Substitutions in an antibody Fv against a Mor transcription activator domain-containing protein

The surface this antibody came to cover was mostly helical, with neighboring strand and loop segments, and it mixed tyrosines with charged side chains. It belonged to a Mor transcription activator domain-containing protein, of which our sequence may be just one domain.

Here is that target: MSYKKAIHILPEELLELIQEYVDGECIYIPRKSNNKKEWGSNTPTREELSIRNMQIYEDYQVGYDLQYLSEKYYLSLKSIQRIVLQEKRKDI

And here is the starting Fv: VH: QVQLQESGPGLVKPSQTLSLTCSFSGFSLSAFLVQVGWIRQPSGKGLEWLAHIDWFDKKHYNPSLKSRLTISKDTSKNQVSLKITSVTAADTAVYFCAHGTIQYGYFDYWGQGTLVTVSS VL: DIQMTQSTSSLSASVGDRVTITCRASQSIRRDFNWYQQKPGKAVKLLIYYVNRLQSGVPSRFSGSGSGTDYTLTISSLQQEDFATYFCQQGYLGTVTFGQGTKLEIK

The predicted pose of the binder on its target:
């Protein structure tokens, strides 16, 4: 089985977004369907990501643990921890 | 404006499979953090959540009914479907579909509902 | 499974009254707690989400409070259009349960 290096194929911003979900792993990307939206047509904007991160931090502050947030928002624990620290710095 | 409309068979015989379709406009199921769910209400009774599916294709089912339920989506048609196998008179209810977001675990916009009667 | 209990199934009140509807969860649900209004022939309407946040378009006479297992919906001055059935709902840990409903009637 062969694989392609994402850094050679994908724009940097898209790769960074993918890494919030999976990092350092191999994933299968299925073929487009005939009734499909194009890849990236529903990629979150910077504003949507900012709102998501504020929502994650709000949940953290009311006492939800990091594993719950990882499952709820479909992010790695590493990404949840990073987001919480980033949002916490904005409060200080 | 968000709108949802339920479509179903009206009348279903016992032991058959009930199939429901939610058609919606004003949002896409691939929209960030969106979810669509199914809730039913038997006559004179309360609301019972059945299942929901979100933009990431994650599915949640009512544990007491999970073995009989299948939820699916067709993002290109703006539709969500629910199947309930082996129906009985206890499945007679008004069936609603509803929009929500994952943060609050709520449903903020509901369809008008469709009555399904299970009868011989 | 988290059970949501509305101990009062029916409540009579007059226009202008302060009305409180209660809901109890069988275990702590933190802030994944919401209130809905249902009138015959109309769509179910979200009133309050995340315990105490008012949904857009809902009058300020509605308020919510509570924590842990005990939650309340308060209507500070009842209006004629507020006669309806009210349901509480939890969404904790990816499951959803509703209370049995409290029917608010005139008189």
């Amino acid at each position: 089985m062969s694989y392609k290096k994402a850094i050679h194929i994908l724009p940097e911003e898209l790769l960074e977004l993918i890494q919030e979900y999976v990092d350092g792993e191999c994933i299968y990307i299925p073929r487009k369907s005939n009734n499909k939206k194009e890849w990236g047509s529903n990629t979150p904007t910077r504003e949507e990501l900012s709102i998501r991160n504020m929502q994650i931090y709000e949940d953290y502050q009311v006492g939800y643990d990091l594993q719950y947030l990882s499952e709820k928002y479909y992010l790695s624990l590493k990404s949840i921890q990073r987001i919480v620290l980033q949002e916490k710095r904005k409060d200080i | 404006q968000v709108q949802l409309q339920e479509s179903g068979p009206g009348l279903v015989k016992p032991s058959q499979t009930l199939s429901l379709t939610c058609s919606f406009s004003g949002f896409s199921l691939s929209a960030f953090l969106v979810q669509v769910g199914w809730i039913r209400q038997p006559s004179g009774k309360g609301l019972e959540w059945l299942a929901h599916i979100d933009w990431f294709d994650k599915k949640h089912y009512n544990p007491s009914l999970k073995s009989r339920l299948t939820i699916s989506k067709d993002t290109s048609k703006n539709q969500v479907s629910l199947k309930i196998t082996s129906v009985t008179a206890a499945d007679t209810a008004v069936y609603f579909c509803a929009h929500g977001t994952i943060q609050y675990g709520y449903f903020d916009y509901w369809g008008q509902g469709t009555l399904v009667t299970v009868s011989s | 499974d988290i059970q949501m209990t509305q101990s009062t199934s029916s409540l009579s009140a007059s226009v202008g009254d302060r009305v409180t509807i209660t809901c109890r969860a069988s275990q702590s649900i933190r802030r994944d707690f919401n209130w809905y209004q249902q009138k015959p022939g109309k769509a179910v309407k979200l009133l309050i989400y995340y315990v105490n946040r008012l949904q857009s378009g809902v009058p300020s006479r509605f308020s919510g409070s509570g924590s842990g297992t005990d939650y309340t919906l308060t209507i500070s001055s009842l209006q004629q259009e507020d006669f309806a059935t009210y349901f509480c709902q939890q969404g904790y840990l990816g499951t959803v349960t509703f209370g049995q409903g409290t029917k608010l009637e005139i008189k």

Every effect on binding was a computational judgment, drawn from a model's assessment of a predicted structure, and nothing was measured. I will mark heavy- and light-chain residues with H: and L: and leave target residues unprefixed, numbering each chain sequentially rather than by an antibody scheme. Each design was built on the best so far, the baseline, and compared with it. The first baseline was the starting Fv, which the model could not place reliably on the target.

Design 1. L:Gly94→Leu, in CDR-L3, was predicted to be harmless but no help. The leucine put a nonpolar side chain against the target's Lys72, where glycine had none to offer. That contact brought no clear advantage, so the glycine stayed.

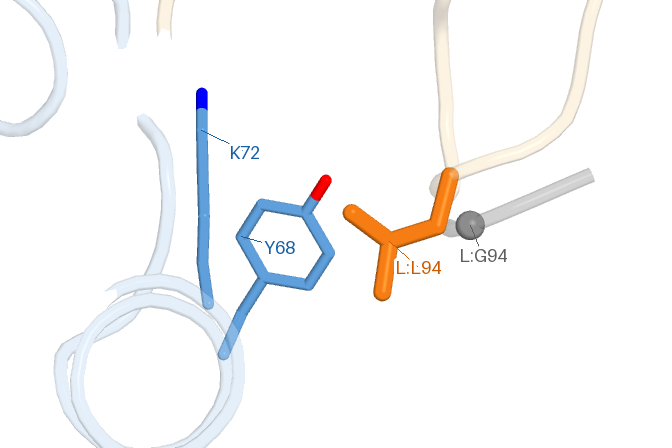
L:Gly94→Leu is shown with target Tyr68 and Lys72, the old side chain in gray, the new one in orange and the target's residues in blue. Each close-up shows one of several predicted models, with close polar atoms joined by dashes; the text counts only contacts that most of the models share.

Design 2. H:Phe32→His, in CDR-H1, was predicted to bind worse and was dropped. Histidine is a smaller, more polar ring, so hydrophobic surface may have mattered here, but neither version had a dependable placement from which to read contacts.

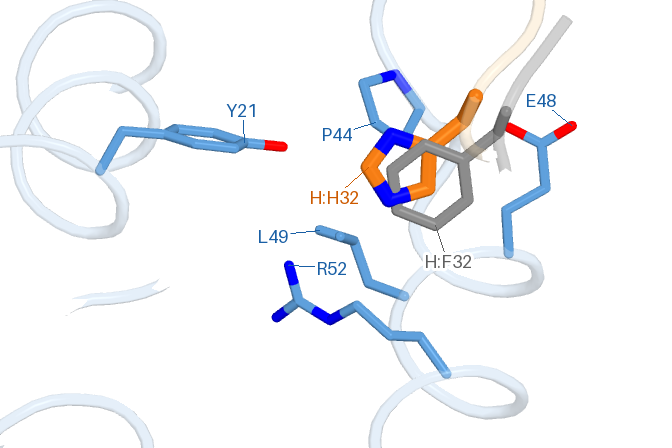
H:Phe32→His is shown among target Tyr21, Pro44, Glu48, Leu49 and Arg52.

Design 3. L:Arg53→Asn, in CDR-L2, underperformed in silico. A long, positive side chain became a short, neutral amide. With the binding geometry still uncertain, no contact could explain the result, and the arginine remained.

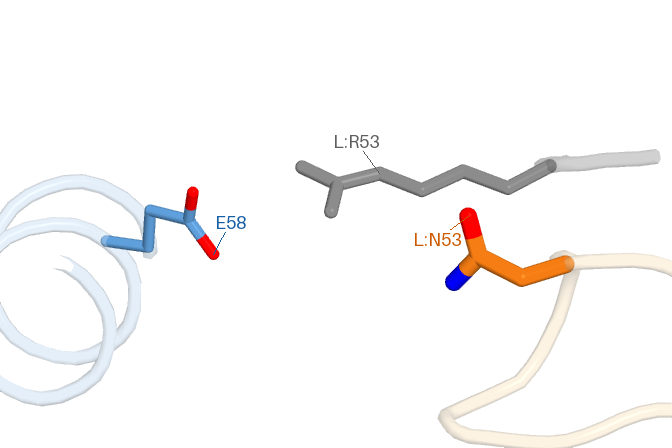
L:Arg53→Asn appears beside target Glu58.

Design 4. With L:Asp32→Met, in CDR-L1, the Fv was less likely to bind, by the model. Methionine lacks the charge and hydrogen-bonding capacity of a carboxylate, which may have been the cost, although this complex was also too uncertain to inspect. The aspartate was kept.

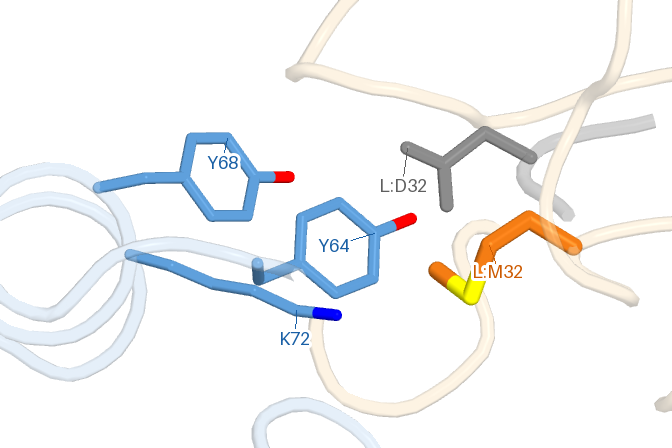
L:Asp32→Met is drawn with target Tyr64, Tyr68 and Lys72.

Design 5. H:Phe56→Met, in CDR-H2, left predicted binding about where it was. A flexible hydrophobic side chain replaced an aromatic one, and the model still settled on no clear orientation. The starting Fv remained the baseline.

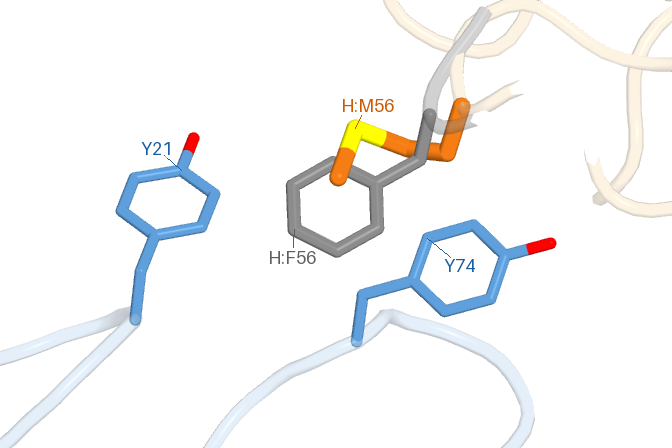
H:Phe56→Met is shown with target Tyr21 and Tyr74.

Design 6. H:Asp54→Ile in CDR-H2 and H:Gln103→Ile in CDR-H3 were together predicted to stabilize the complex. The previously unplaced Fv now took up a defined position. H:Ile54 rested against Tyr74, while H:Ile103 lay against Gln55 and made a backbone hydrogen bond to Lys72. Branched nonpolar side chains plausibly suited the tyrosine ring and the aliphatic part of the glutamine, but I cannot divide the credit between the substitutions. Both entered the baseline.

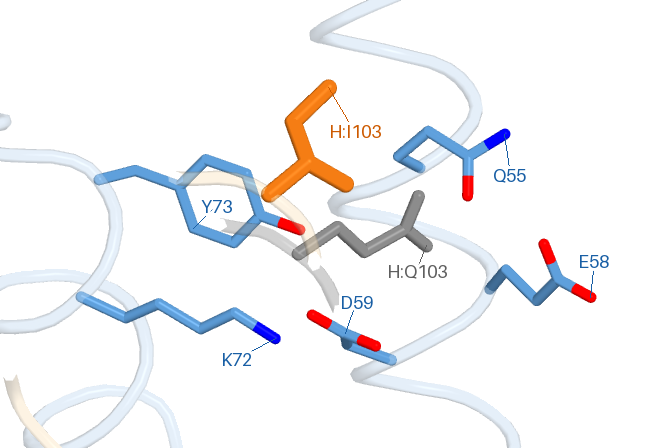
H:Gln103→Ile is drawn with target Gln55, Glu58, Asp59, Lys72 and Tyr73.

Design 7. L:Arg30→Lys, in CDR-L1, was predicted to be helpful. Arginine had touched Gly63 and Tyr64 and hydrogen-bonded to the Gly63 backbone. Lysine kept the packing without that bond, and over in CDR-H3, H:Tyr104 came to lie against Gln55. Perhaps the slimmer side chain let the Fv seat itself better, since the local contacts alone did not explain the gain. Lysine was carried forward.

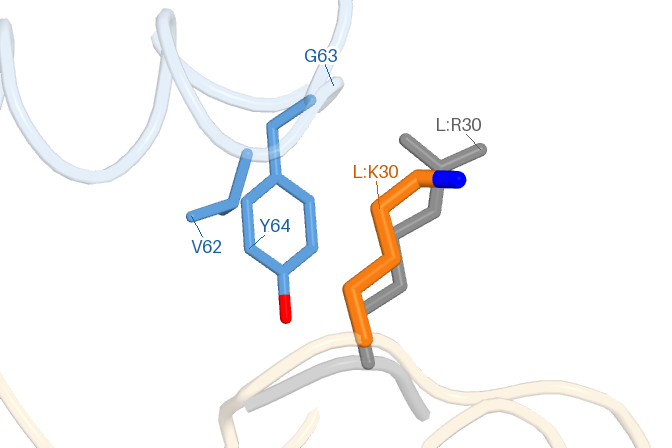
L:Arg30→Lys appears with target Val62, Gly63 and Tyr64.

Design 8. The CDR-L3 pair L:Tyr92→Asn and L:Leu93→Phe was predicted to be neutral. Position 92 still touched Tyr68, and position 93 still met Tyr68 and Glu71 but let go of Lys72. Elsewhere, H:His60 gained packing with Tyr74 and H:Ile102 with Tyr73, while H:Tyr104 lost its packing with Gln55. These shifts may have canceled out, and neither substitution was kept.

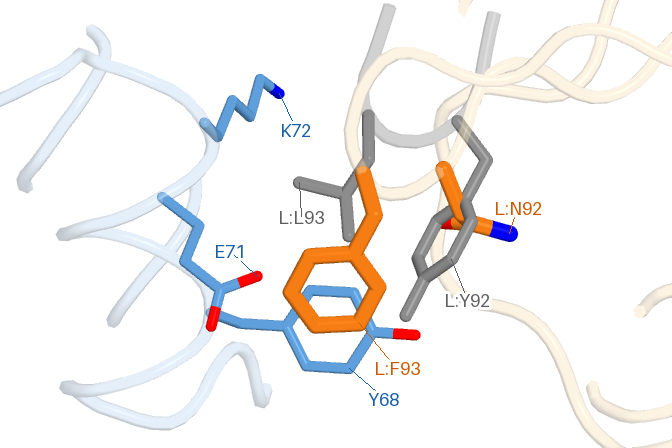
L:Tyr92→Asn and L:Leu93→Phe are shown with target Tyr68, Glu71 and Lys72.

Design 9. L:Gly91→Ser, also in CDR-L3, outperformed the baseline in silico. Neither residue made a lasting contact with the target, so we have to look elsewhere. H:His60 settled against Tyr74, L:Arg53 gained a hydrogen bond to Gln55, and L:Leu93 lost touch with Lys72. Serine restricts the backbone more than glycine does, which suggests an indirect effect through loop shape. It joined the baseline.

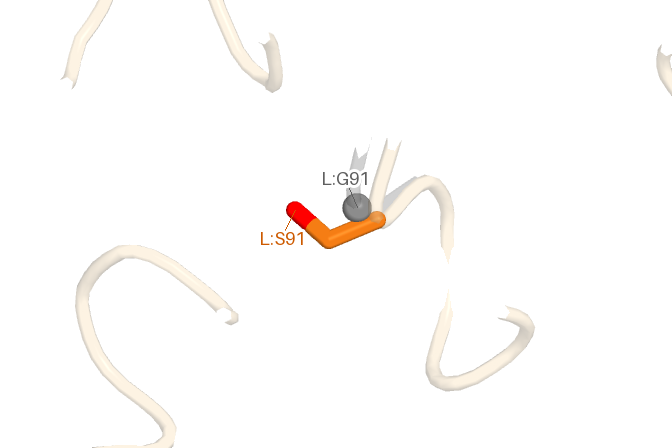
L:Gly91→Ser is shown with no target residue near enough to draw.

Design 10. L:Tyr50→His, in CDR-L2, was predicted to destabilize the complex severely. The tyrosine had hydrogen-bonded to Gln55 and Asp59 and leaned against Glu58. With histidine, the model no longer found a trustworthy placement for the Fv. The shorter ring probably could not reach the partners of the tyrosine hydroxyl, and the baseline stood.

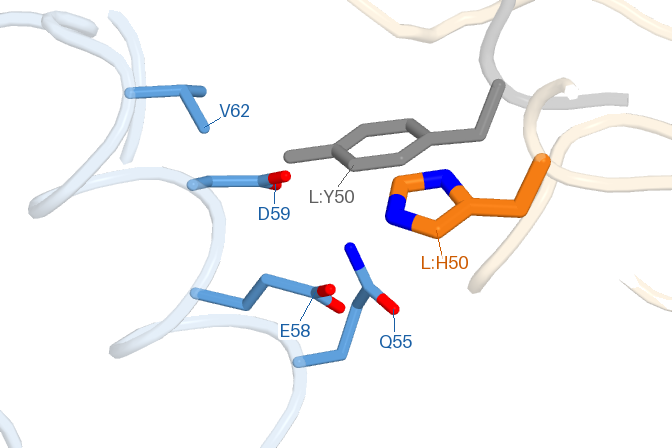
L:Tyr50→His is drawn with target Gln55, Glu58, Asp59 and Val62.

Design 11. L:Lys30→Tyr, back in CDR-L1, gave an Fv predicted to bind better. Tyrosine kept the lysine's contacts with Gly63 and Tyr64, extended to Tyr68, and hydrogen-bonded to both the backbone and side chain of Asp65. A rigid ring with a polar tip seemed well matched to this aromatic and acidic patch. Other contacts shifted too. Packing formed between H:Ile102 and Tyr73 and between L:Arg31 and Tyr64, and L:Leu93 gained a backbone hydrogen bond to Tyr68. Meanwhile, L:Ile29 and L:Asp32 lost backbone bonds to Tyr64, and L:Tyr50 left Glu58. This became the baseline.

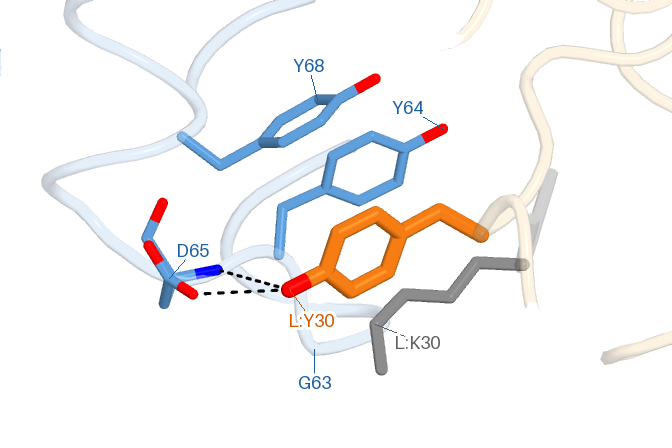
L:Lys30→Tyr appears with target Gly63, Tyr64, Asp65 and Tyr68.

Design 12. L:Leu93→Thr, in CDR-L3, was predicted to be harmful. Leucine had covered Tyr68 and Glu71 and made a backbone hydrogen bond to Tyr68, whereas threonine only grazed that tyrosine. L:Tyr30 also lost its bonds to Asp65, and H:Lys58 its contact with Tyr74. The L:Asp32 backbone bond to Tyr64 and the L:Tyr50 contact with Glu58 returned, but did not compensate. Threonine was probably too small for the site, and leucine stayed.

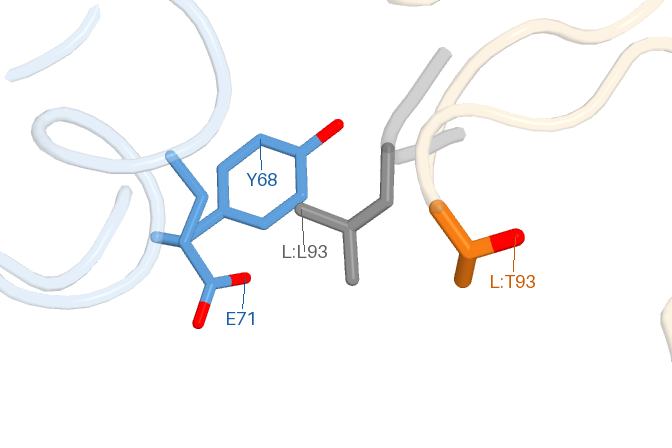
L:Leu93→Thr is shown beside target Tyr68 and Glu71.

Design 13. After L:Arg53→Leu, in CDR-L2, the Fv was about as likely to bind, by the model. Arginine's hydrogen bond to Gln55 and salt bridge with Glu58 disappeared, and leucine found no consistent partner. However, L:Tyr50 regained Glu58 and L:Asp32 its backbone bond to Tyr64, possibly offsetting the loss. The charge thus looked dispensable here, so lost charge alone may not explain asparagine's earlier result in a different background. The baseline kept arginine.

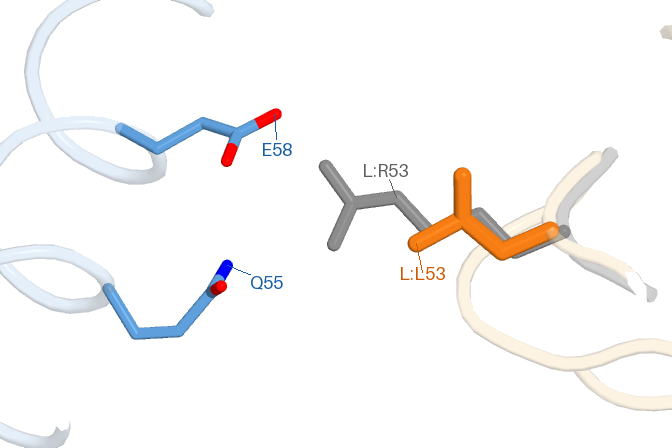
L:Arg53→Leu is drawn with target Gln55 and Glu58.

Design 14. H:Ile102→Ala with H:Ile103→Gln, both in CDR-H3, underperformed in silico. H:Ile102 had lain against Tyr73 and Tyr74, and alanine held on to neither. The restored glutamine hydrogen-bonded to Gln55 and touched both it and Tyr73, but lacked the backbone bond to Lys72. H:Leu33 also lost Arg52 and L:Leu93 lost Glu71, though L:Asp32 recovered its backbone bond to Tyr64. Reduced nonpolar packing was a plausible cause, but neither substitution was tested alone. Both were discarded.

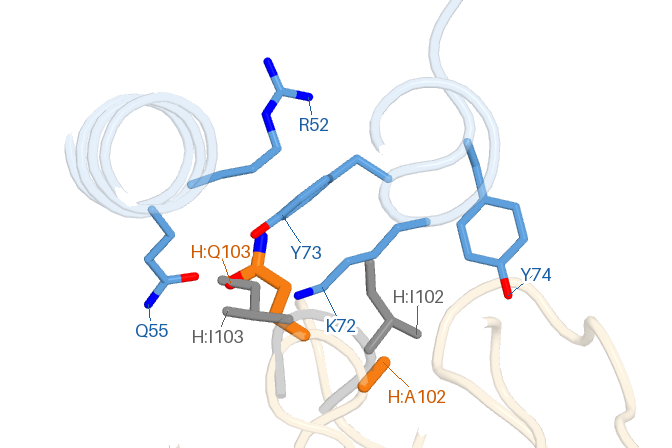
H:Ile102→Ala and H:Ile103→Gln appear with target Arg52, Gln55, Lys72, Tyr73 and Tyr74.

Design 15. H:Ile54→Arg, in CDR-H2, was predicted to destabilize the complex. Arginine preserved the packing against Tyr74 and added a hydrogen bond to it. H:Trp55 also reached that tyrosine, while H:His60 lost its hydrogen bond there. Considering the original aspartate as well, I would infer that this spot suited a nonpolar residue better than either charge. Isoleucine was retained.

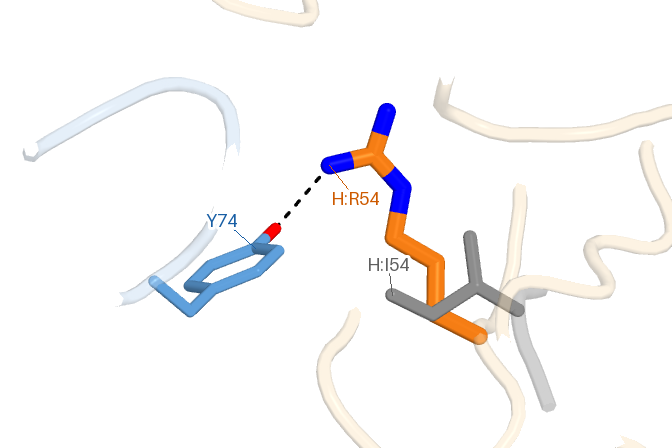
H:Ile54→Arg is shown next to target Tyr74.

Design 16. Combining H:Ile103→Asn in CDR-H3 with L:Arg31→Tyr in CDR-L1 was predicted to be harmful. Asparagine kept the isoleucine's contacts, adding a hydrogen bond to Gln55 and packing against Tyr73. L:Tyr31 reproduced the arginine's contacts with Val62 and Tyr64. Elsewhere, H:Ile102 lost Tyr73, and L:Asp32 regained its backbone bond to Tyr64. These contacts did not clearly explain the decline or single out either substitution, and the pair was set aside.

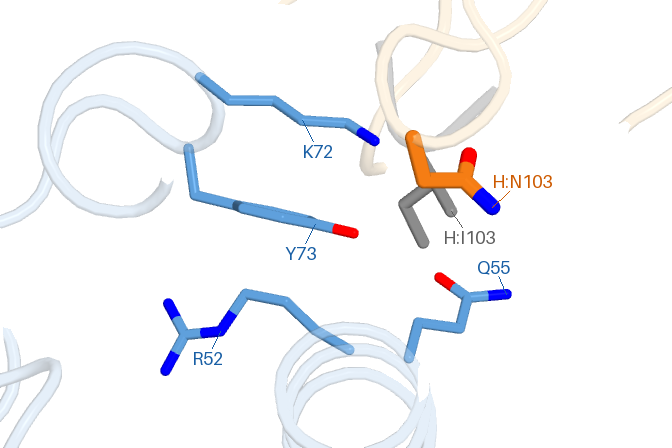
H:Ile103→Asn is drawn with target Arg52, Gln55, Lys72 and Tyr73.

The best overall was therefore design 11, carrying H:Asp54→Ile, H:Gln103→Ile, L:Gly91→Ser and, by way of lysine, L:Arg30→Tyr. It was predicted to bind far better than the starting Fv, although confidence in its interface was only moderate.

Its sequence was: VH: QVQLQESGPGLVKPSQTLSLTCSFSGFSLSAFLVQVGWIRQPSGKGLEWLAHIIWFDKKHYNPSLKSRLTISKDTSKNQVSLKITSVTAADTAVYFCAHGTIIYGYFDYWGQGTLVTVSS VL: DIQMTQSTSSLSASVGDRVTITCRASQSIYRDFNWYQQKPGKAVKLLIYYVNRLQSGVPSRFSGSGSGTDYTLTISSLQQEDFATYFCQQSYLGTVTFGQGTKLEIK

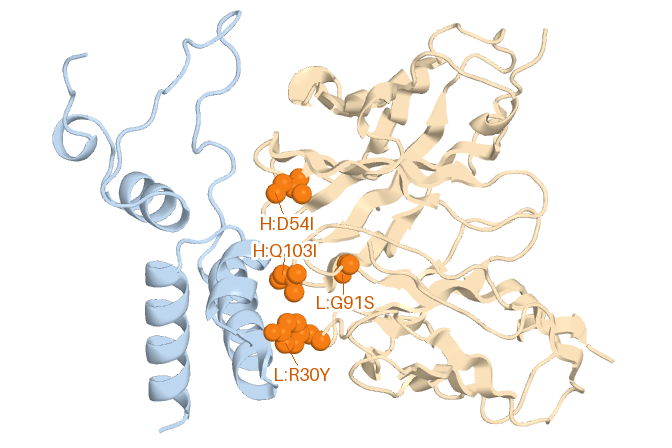
The whole final complex is shown with the target in pale blue, the binder in pale orange and the side chains that differ from the start as orange spheres.

So what did this target want from a binder? On the light chain, the predictions favored tyrosine at L:50, hydrogen-bonding to Gln55 and Asp59, and tyrosine at L:30, spanning Tyr64, Asp65 and Tyr68. They also favored aspartate at L:32, which in the final model paired with Lys72 and hydrogen-bonded to Tyr64 and Tyr68. A sizable hydrophobic residue suited L:93, and serine at L:91 seemed to help indirectly.

On the heavy chain, the predictions favored phenylalanine at H:32, which ended up against Pro44, Glu48, Leu49 and Arg52, and isoleucine at H:54, against Tyr74. Isoleucines at H:102 and H:103 covered Tyr73, Tyr74 and Gln55, although the evidence for them came only from paired substitutions.

The predictions argued above all against histidine at L:50, and also against histidine at H:32, methionine at L:32, asparagine at L:53, threonine at L:93 and charge at H:54. Finally, they gave no support to trading the heavy chain's interface isoleucines for polar side chains, even when those formed new hydrogen bonds.